# Side-chain changes in a minibinder against Transmembrane protein 256

The target is Transmembrane protein 256, from Gnathostomata.

Target sequence: MAAVVFRRVAGLSGALAVGLGAYGAHGFRRSDRDEYLKELFETANKYHFLHSLALLGVPHCRKPLLAGSLLTSGMVMFCGALYYQAVTGDPVFTRAAPFGGTMLIVGWAAMAL

Starting binder sequence: DPVEVLLIIVKVGQIVLQIILEEAEEDDDPEDKIVAKILREGLKYLDIIEKKLEAKQQKENAEKLLN

Structure prediction before any mutation:
Amino acid sequence: MAAVVFRRVAGLSGALAVGLGAYGAHGFRRSDRDEYLKELFETANKYHFLHSLALLGVPHCRKPLLAGSLLTSGMVMFCGALYYQAVTGDPVFTRAAPFGGTMLIVGWAAMAL
Amino acid sequence: DPVEVLLIIVKVGQIVLQIILEEAEEDDDPEDKIVAKILREGLKYLDIIEKKLEAKQQKENAEKLLN
Repeated sequence: MAAVVFRRVAGLSGALAVGLGAYGAHGFRRSDRDEYLKELFETANKYHFLHSLALLGVPHCRKPLLAGSLLTSGMVMFCGALYYQAVTGDPVFTRAAPFGGTMLIVGWAAMAL
Repeated sequence: DPVEVLLIIVKVGQIVLQIILEEAEEDDDPEDKIVAKILREGLKYLDIIEKKLEAKQQKENAEKLLN
């Protein structure tokens, strides 16, 4: 059950990451926003895509539900904060980015168990 | 509209986390209870983001109607 869920989540998230990357390169990059905000979008998109790929590996883990949940929730917190700041200019959720990053680290470590 | 694009992504994220949460809640394994708590916090986080984005979208729409 968990293996199928994370394969499907990885596929969906990966497709969204590709689409947002295209939007970033052709739409967002050409906007009037500060260069810093454009870089945040690109960083968010990079982490979004990389961890979508990591989720493809989750079905092979000893503890797929734990590793997958940490990686998915960490990706949501980290990328969500950066995407939000990039789009709105408001850094209110960027304080949560370190917590998201820590969850990603623990999720990667959980894949080693 | 970048706000609308992000709102769609947030809503998809909510669906994804809910599906994983339901998987974690199928049994009473102590590890799965920790997983469920992590997922509930992620859903709470996304709900806050969604509401702020919806408020920005409604403000934009109201400003268009006043012009």

All structures and binding effects described here are model predictions, not experimental findings.

Round 1. P2V/L6F/K52Y alters three binder residues. In the first helix, P2 touches target V87 and L6 lies against target Y83, Y84 and V87; in the second, K52 meets target Y84, V92 and F93. The complex is predicted to form far less readily than with the starting design, which remains the parent sequence. No reliable binding arrangement emerges. Two new aromatic rings may crowd the area around target Y84, but the changes cannot be judged separately.

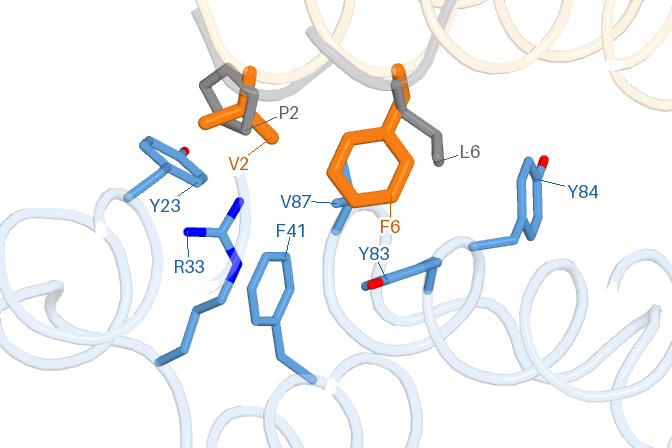
Binder changes L6F and P2V, overlaid on the earlier design's pose near target Y83, Y84 and V87, with old side chains gray, new ones orange and target residues blue. Here and below, any dashes link polar atoms that lie close in one sampled model; the text goes by what most predictions agree on, which may be fewer bonds.

Round 2. I48N puts a polar amide in the binder's second helix, where isoleucine rests on target F93. With I48N in place, predicted binding stays about level, and the parent sequence is kept. Asparagine still touches F93, and binder I49 picks up target G80. This contact apparently does not require a hydrophobic side chain.

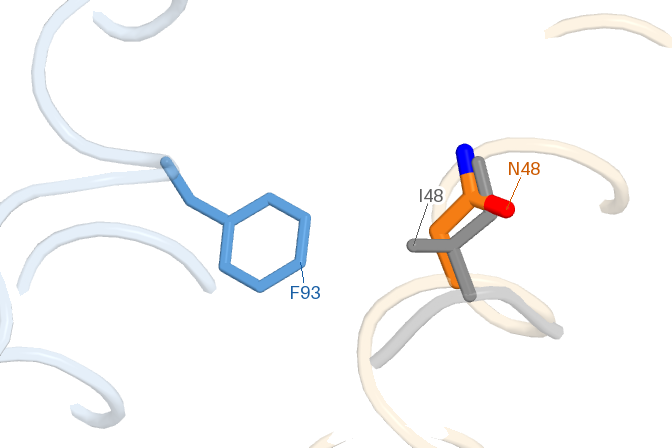
Binder change I48N beside target F93.

Round 3. L6K/V16I/E23D runs along the binder's first helix. L6 contacts target Y83, Y84 and V87, V16 contacts target V9, and E23 touches target M1 and A2, hydrogen-bonding to the A2 backbone. The computed effect on binding is strongly detrimental, and the changes are dropped. The variant cannot be placed on the target with confidence. A charge in a largely nonpolar site and an acid too short for its hydrogen bond are both plausible causes.

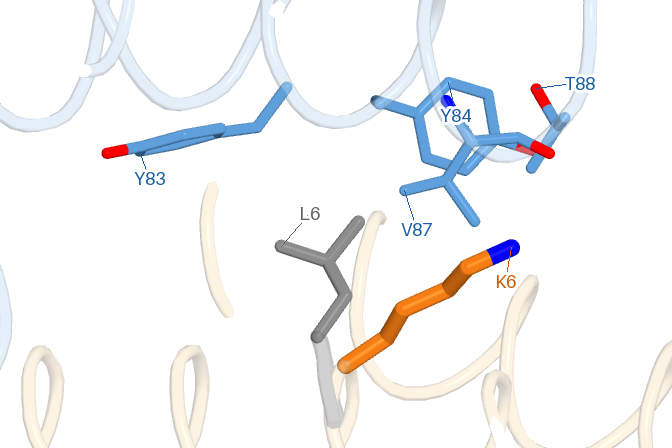
Binder change L6K, overlaid on the earlier design's pose near target Y83, Y84, V87 and T88.

Round 4. P2Y/V35L/L46W enlarges three binder side chains: P2, beside target V87; V35, against target L65 and L66; and L46, against target V76. The variant's interface is predicted to be far worse than that of the parent sequence, which stands. No dependable pose is found. The combined bulk may keep the helices from seating, though no single residue can be blamed.

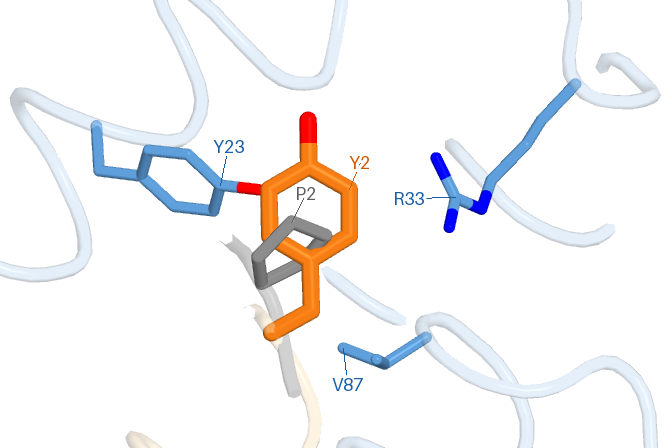
Binder change P2Y with target Y23, R33 and V87.

Round 5. P2I/I9E/L17K replaces binder P2, next to target V87, along with I9, which lies on target L16 and L20, and L17, which meets target T72. Of the two designs, the parent sequence is predicted to bind far better and is retained. The variant's position on the target is uncertain. Burying two charges where aliphatic residues sat would cost them their hydration, a likely but unproven explanation.

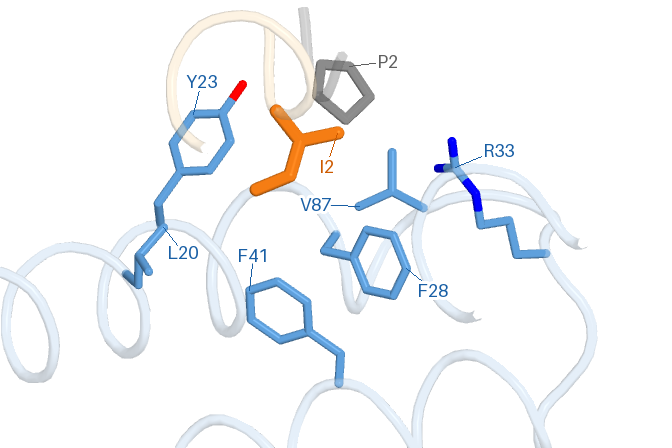
Binder change P2I among target L20, Y23, F28, R33, F41 and V87.

Round 6. V12I/E31R/K52P involves both binder helices. V12 touches target L12 and L16, E31 touches target L66 and forms a salt bridge with K63, and K52 lies along target Y84, V92 and F93. The complex is expected to form less readily, so the parent sequence stays. Binder R31 now brings a positive charge close to K63, I12 loses target L12, and P52 loses V92. Charge repulsion and a proline within a helix could each contribute.

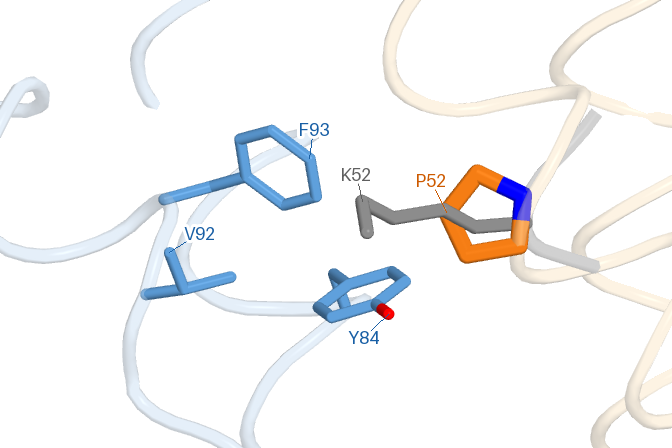
Binder change K52P near target Y84, V92 and F93.

Round 7. E23F exchanges the binder glutamate that touches target M1 and A2 and hydrogen-bonds to the A2 backbone. With E23F in place, predicted binding falls, and the change is discarded. The ring rests on target M1 and V5, but the hydrogen bond is gone. Nonpolar contact seems a poor substitute for a carboxylate at the start of the target chain, where backbone NH groups lack helical partners.

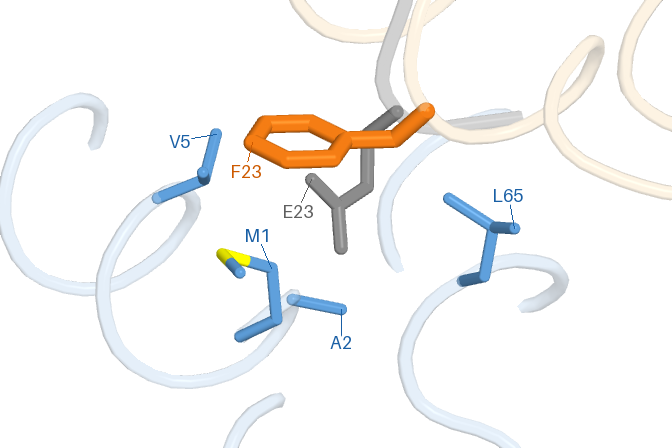
Binder change E23F with target M1, A2, V5 and L65.

Round 8. D32E/L46I/L53K lies in the binder's second helix, where D32 grazes target L65, L46 contacts target V76 and L53 contacts target Y84. The modelled effect on binding is severely detrimental, leaving the parent sequence in place. No trustworthy complex is obtained. Lysine may cover the Y84 ring less well than leucine, and β-branching at binder position 46 may disturb packing, but neither is tested alone.

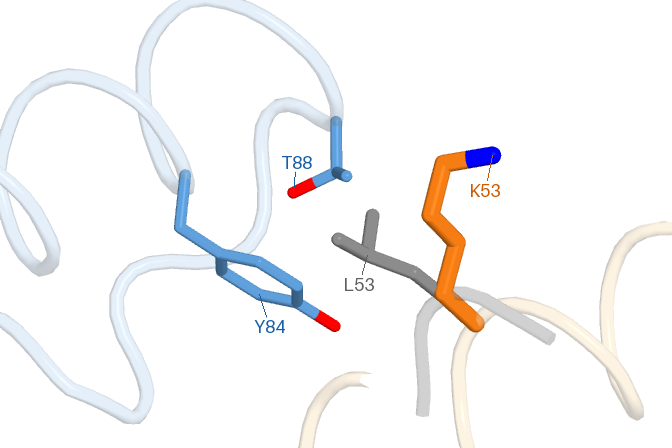
Binder change L53K, overlaid on the earlier design's pose near target Y84 and T88.

Round 9. V12M lengthens the first-helix binder residue that meets target L12 and L16. The predicted interface is about as good as that of the parent sequence, and the change is not adopted. Methionine keeps both leucines, while binder I20 gains target V9. The site seems to accept a longer, flexible side chain without rewarding it.

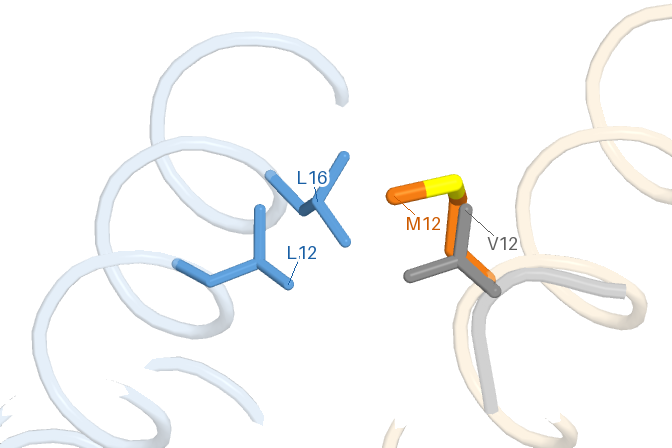
Binder change V12M against target L12 and L16.

Round 10. I48L moves the branch point of the binder side chain resting on target F93. Neither design is predicted to bind appreciably better, so the parent sequence continues. Leucine retains F93, and binder I49 again reaches target G80. Together with the asparagine result, this suggests a permissive position.

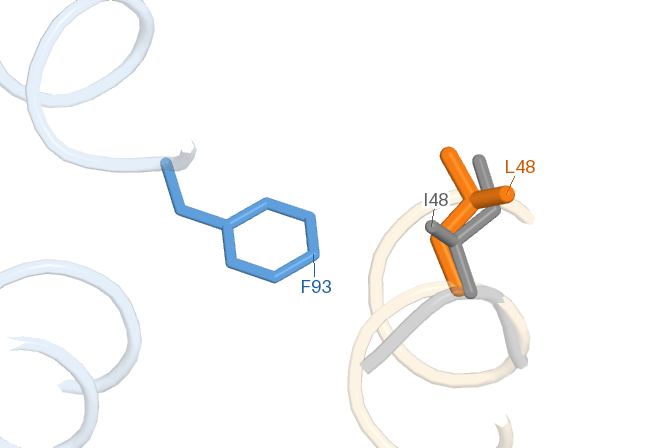
Binder change I48L beside target F93.

Round 11. P2A removes the proline ring at the start of the binder's first helix, next to target V87. The complex is predicted to form more readily, and this variant becomes the parent sequence. Alanine touches the same V87, so the contacts do not explain the gain. A smaller residue with a free backbone NH may let the helix end settle better.

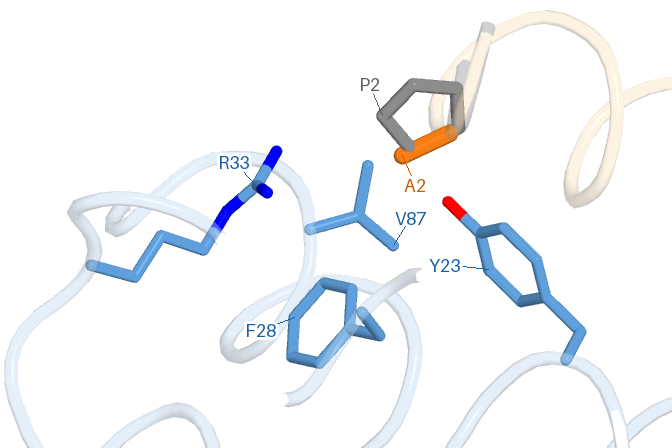
Binder change P2A with target Y23, F28, R33 and V87.

Round 12. V3W/E23L/I38E replaces binder V3, which only brushes target V87; E23, the hydrogen-bond partner of the target A2 backbone; and I38, which lies on target L70. With these changes, predicted binding falls, and the P2A parent sequence is kept. Binder W3 reaches target V87 and T88, L23 touches target M1, A2, V5 and L65, and E38 hydrogen-bonds to target S73 and touches M103. These additions may not repay the missing backbone hydrogen bond or the departure of binder K52 and L53 from target Y84.

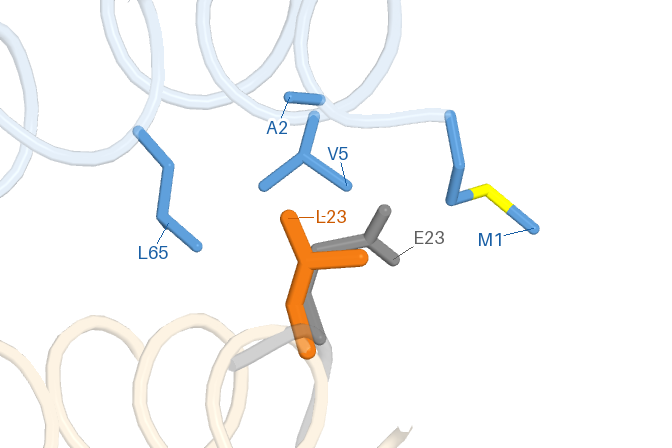
Binder change E23L with target M1, A2, V5 and L65.

Round 13. K56R changes the basic residue that meets target T88 late in the binder's second helix. Its computed effect on binding is about neutral, and it is not carried forward. Arginine keeps T88 and adds a salt bridge to target D90. An ion pair at the edge of an interface may gain little over the hydration it replaces.

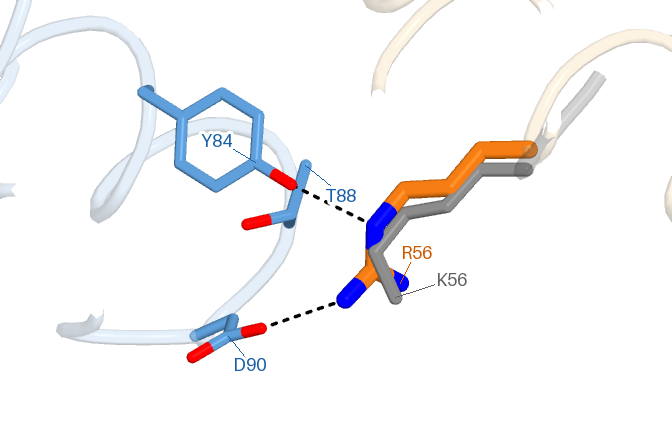
Binder change K56R near target Y84, T88 and D90.

Round 14. Y45F removes the hydroxyl from a second-helix binder tyrosine that contacts target V76, M77 and F93 and hydrogen-bonds to the backbone of M77 and A81. The interface is predicted to be roughly equal to that of the parent sequence, which is retained. Phenylalanine loses the hydrogen bonds but keeps the packing, adding target G80, A81 and A96. Broader nonpolar contact probably offsets the loss.

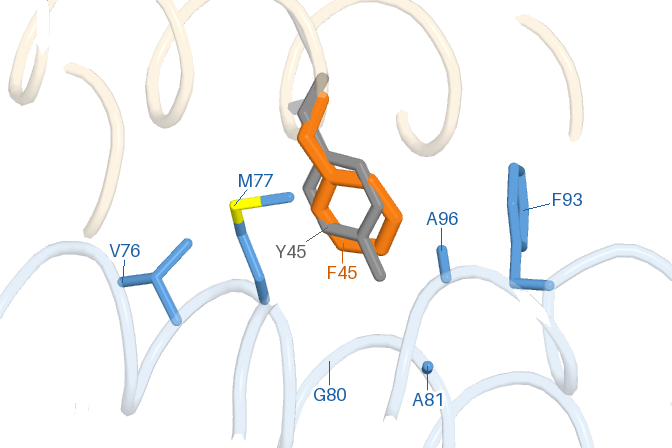
Binder change Y45F among target V76, M77, G80, A81, F93 and A96.

Round 15. K56L removes the charge from the binder residue beside target T88. Of the parent sequence and the variant, neither is the clearly better predicted binder, and lysine stays. Leucine also touches T88. Since lysine, arginine and leucine fare alike, charge seems to matter little here.

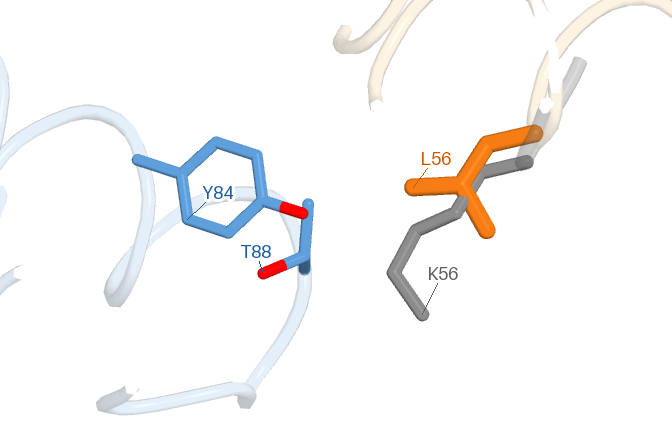
Binder change K56L near target Y84 and T88.

Round 16. I19M alters a first-helix binder residue that makes only glancing contact with target V5. The complex is expected to form more readily, and the P2A/I19M variant becomes the parent sequence. Methionine reaches target R8 and L12. Binder V16 also gains target L12 and E23 gains a hydrogen bond to the target M1 backbone, although a few contacts elsewhere lapse. The unbranched chain probably covers surface that isoleucine cannot reach.

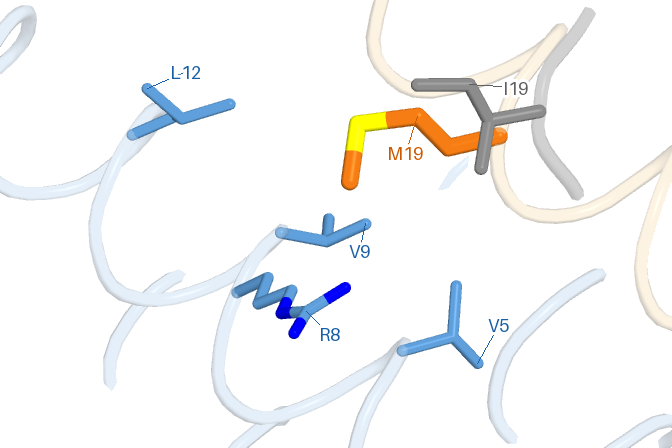
Binder change I19M with target V5, R8, V9 and L12.

Round 17. A2P/V16T/M19I restores two starting residues and adds a hydroxyl at binder position 16. In the parent sequence, A2 touches target V87, V16 touches target V9 and L12, and M19 touches target R8 and L12. With these changes, predicted binding falls sharply, and none is kept. Binder I19 again only skims target V5, while T16 holds V9 but loses L12. Undoing two gains likely explains part of the fall, and a polar group among aliphatic residues may add to it.

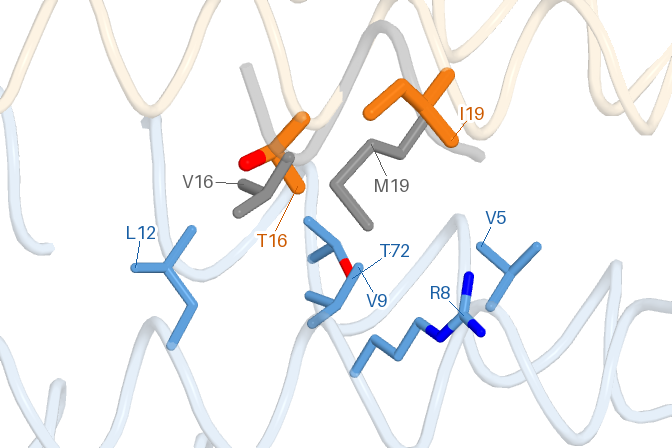
Binder changes V16T and M19I with target V5, R8, V9, L12 and T72.

Round 18. D32N/V35A/E41M lies in the binder's second helix. D32 grazes target L65, V35 contacts target L65 and L66, and E41 has no consistent partner on the target. The predicted effect on binding is favorable, and all three changes enter the parent sequence. Binder M41 now lies against target F99 and M103, A35 keeps only L65, and N32 remains marginal. Binder E31 gains a hydrogen bond to the target L65 backbone. The new hydrophobic patch is an attractive explanation, as is a closer approach allowed by alanine, but neither is isolated.

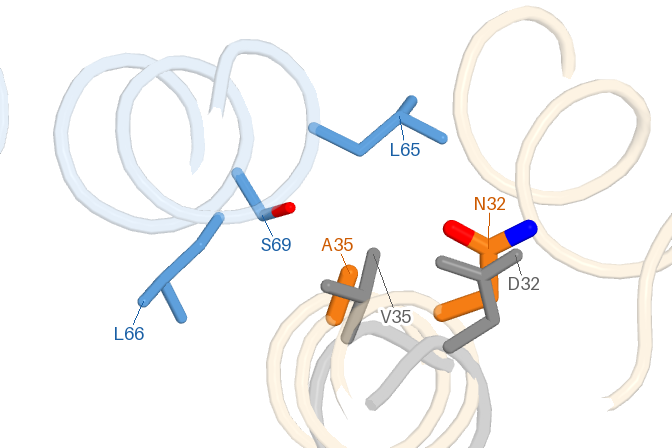
Binder changes V35A and D32N near target L65, L66 and S69.

The best design overall carries P2A/I19M/D32N/V35A/E41M. It is predicted to bind far better than the starting design, and its interface is modelled with confidence.

Final binder sequence: DAVEVLLIIVKVGQIVLQMILEEAEEDDDPENKIAAKILRMGLKYLDIIEKKLEAKQQKENAEKLLN

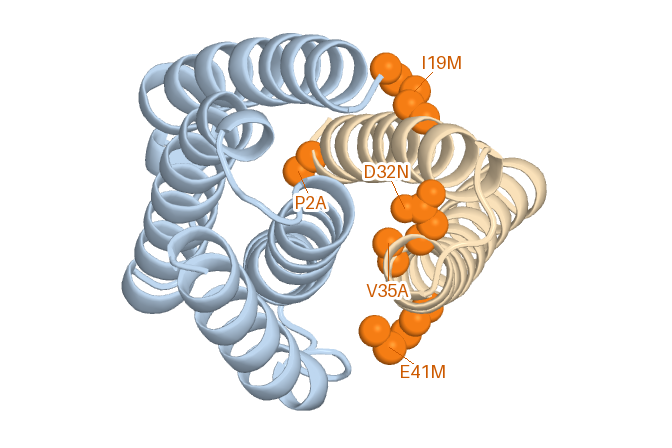
The final complex, with the target pale blue, the binder pale orange and side chains that differ from the start as orange spheres.

Against this target, the predictions favor two helices with a mostly nonpolar binding face. On the first, binder L6 covers target Y83, Y84 and V87, while aliphatic residues at binder positions 9, 12, 16, 17 and 20 meet a surface that includes target V9, L12, L16, L20 and T72. Alanine is preferred to proline at position 2, and methionine to isoleucine at 19. On the second helix, either tyrosine or phenylalanine serves at 45, with binder L46 on target V76 and binder I49 and L53 on target Y84. Methionine at 41 and alanine at 35 are supported only as a group with N32. Positions 48 and 56 tolerate varied chemistry.

The predictions also favor keeping two binder glutamates: E23, which caps the start of the target chain, and, on less direct evidence, E31, near target K63 and the L65 and L66 backbone. They disfavor a hydrophobic replacement at 23. Charges on the nonpolar face, several bulky substitutions at once, a positive charge at 31 and proline within a helix also appear best avoided, although each is seen only alongside other changes.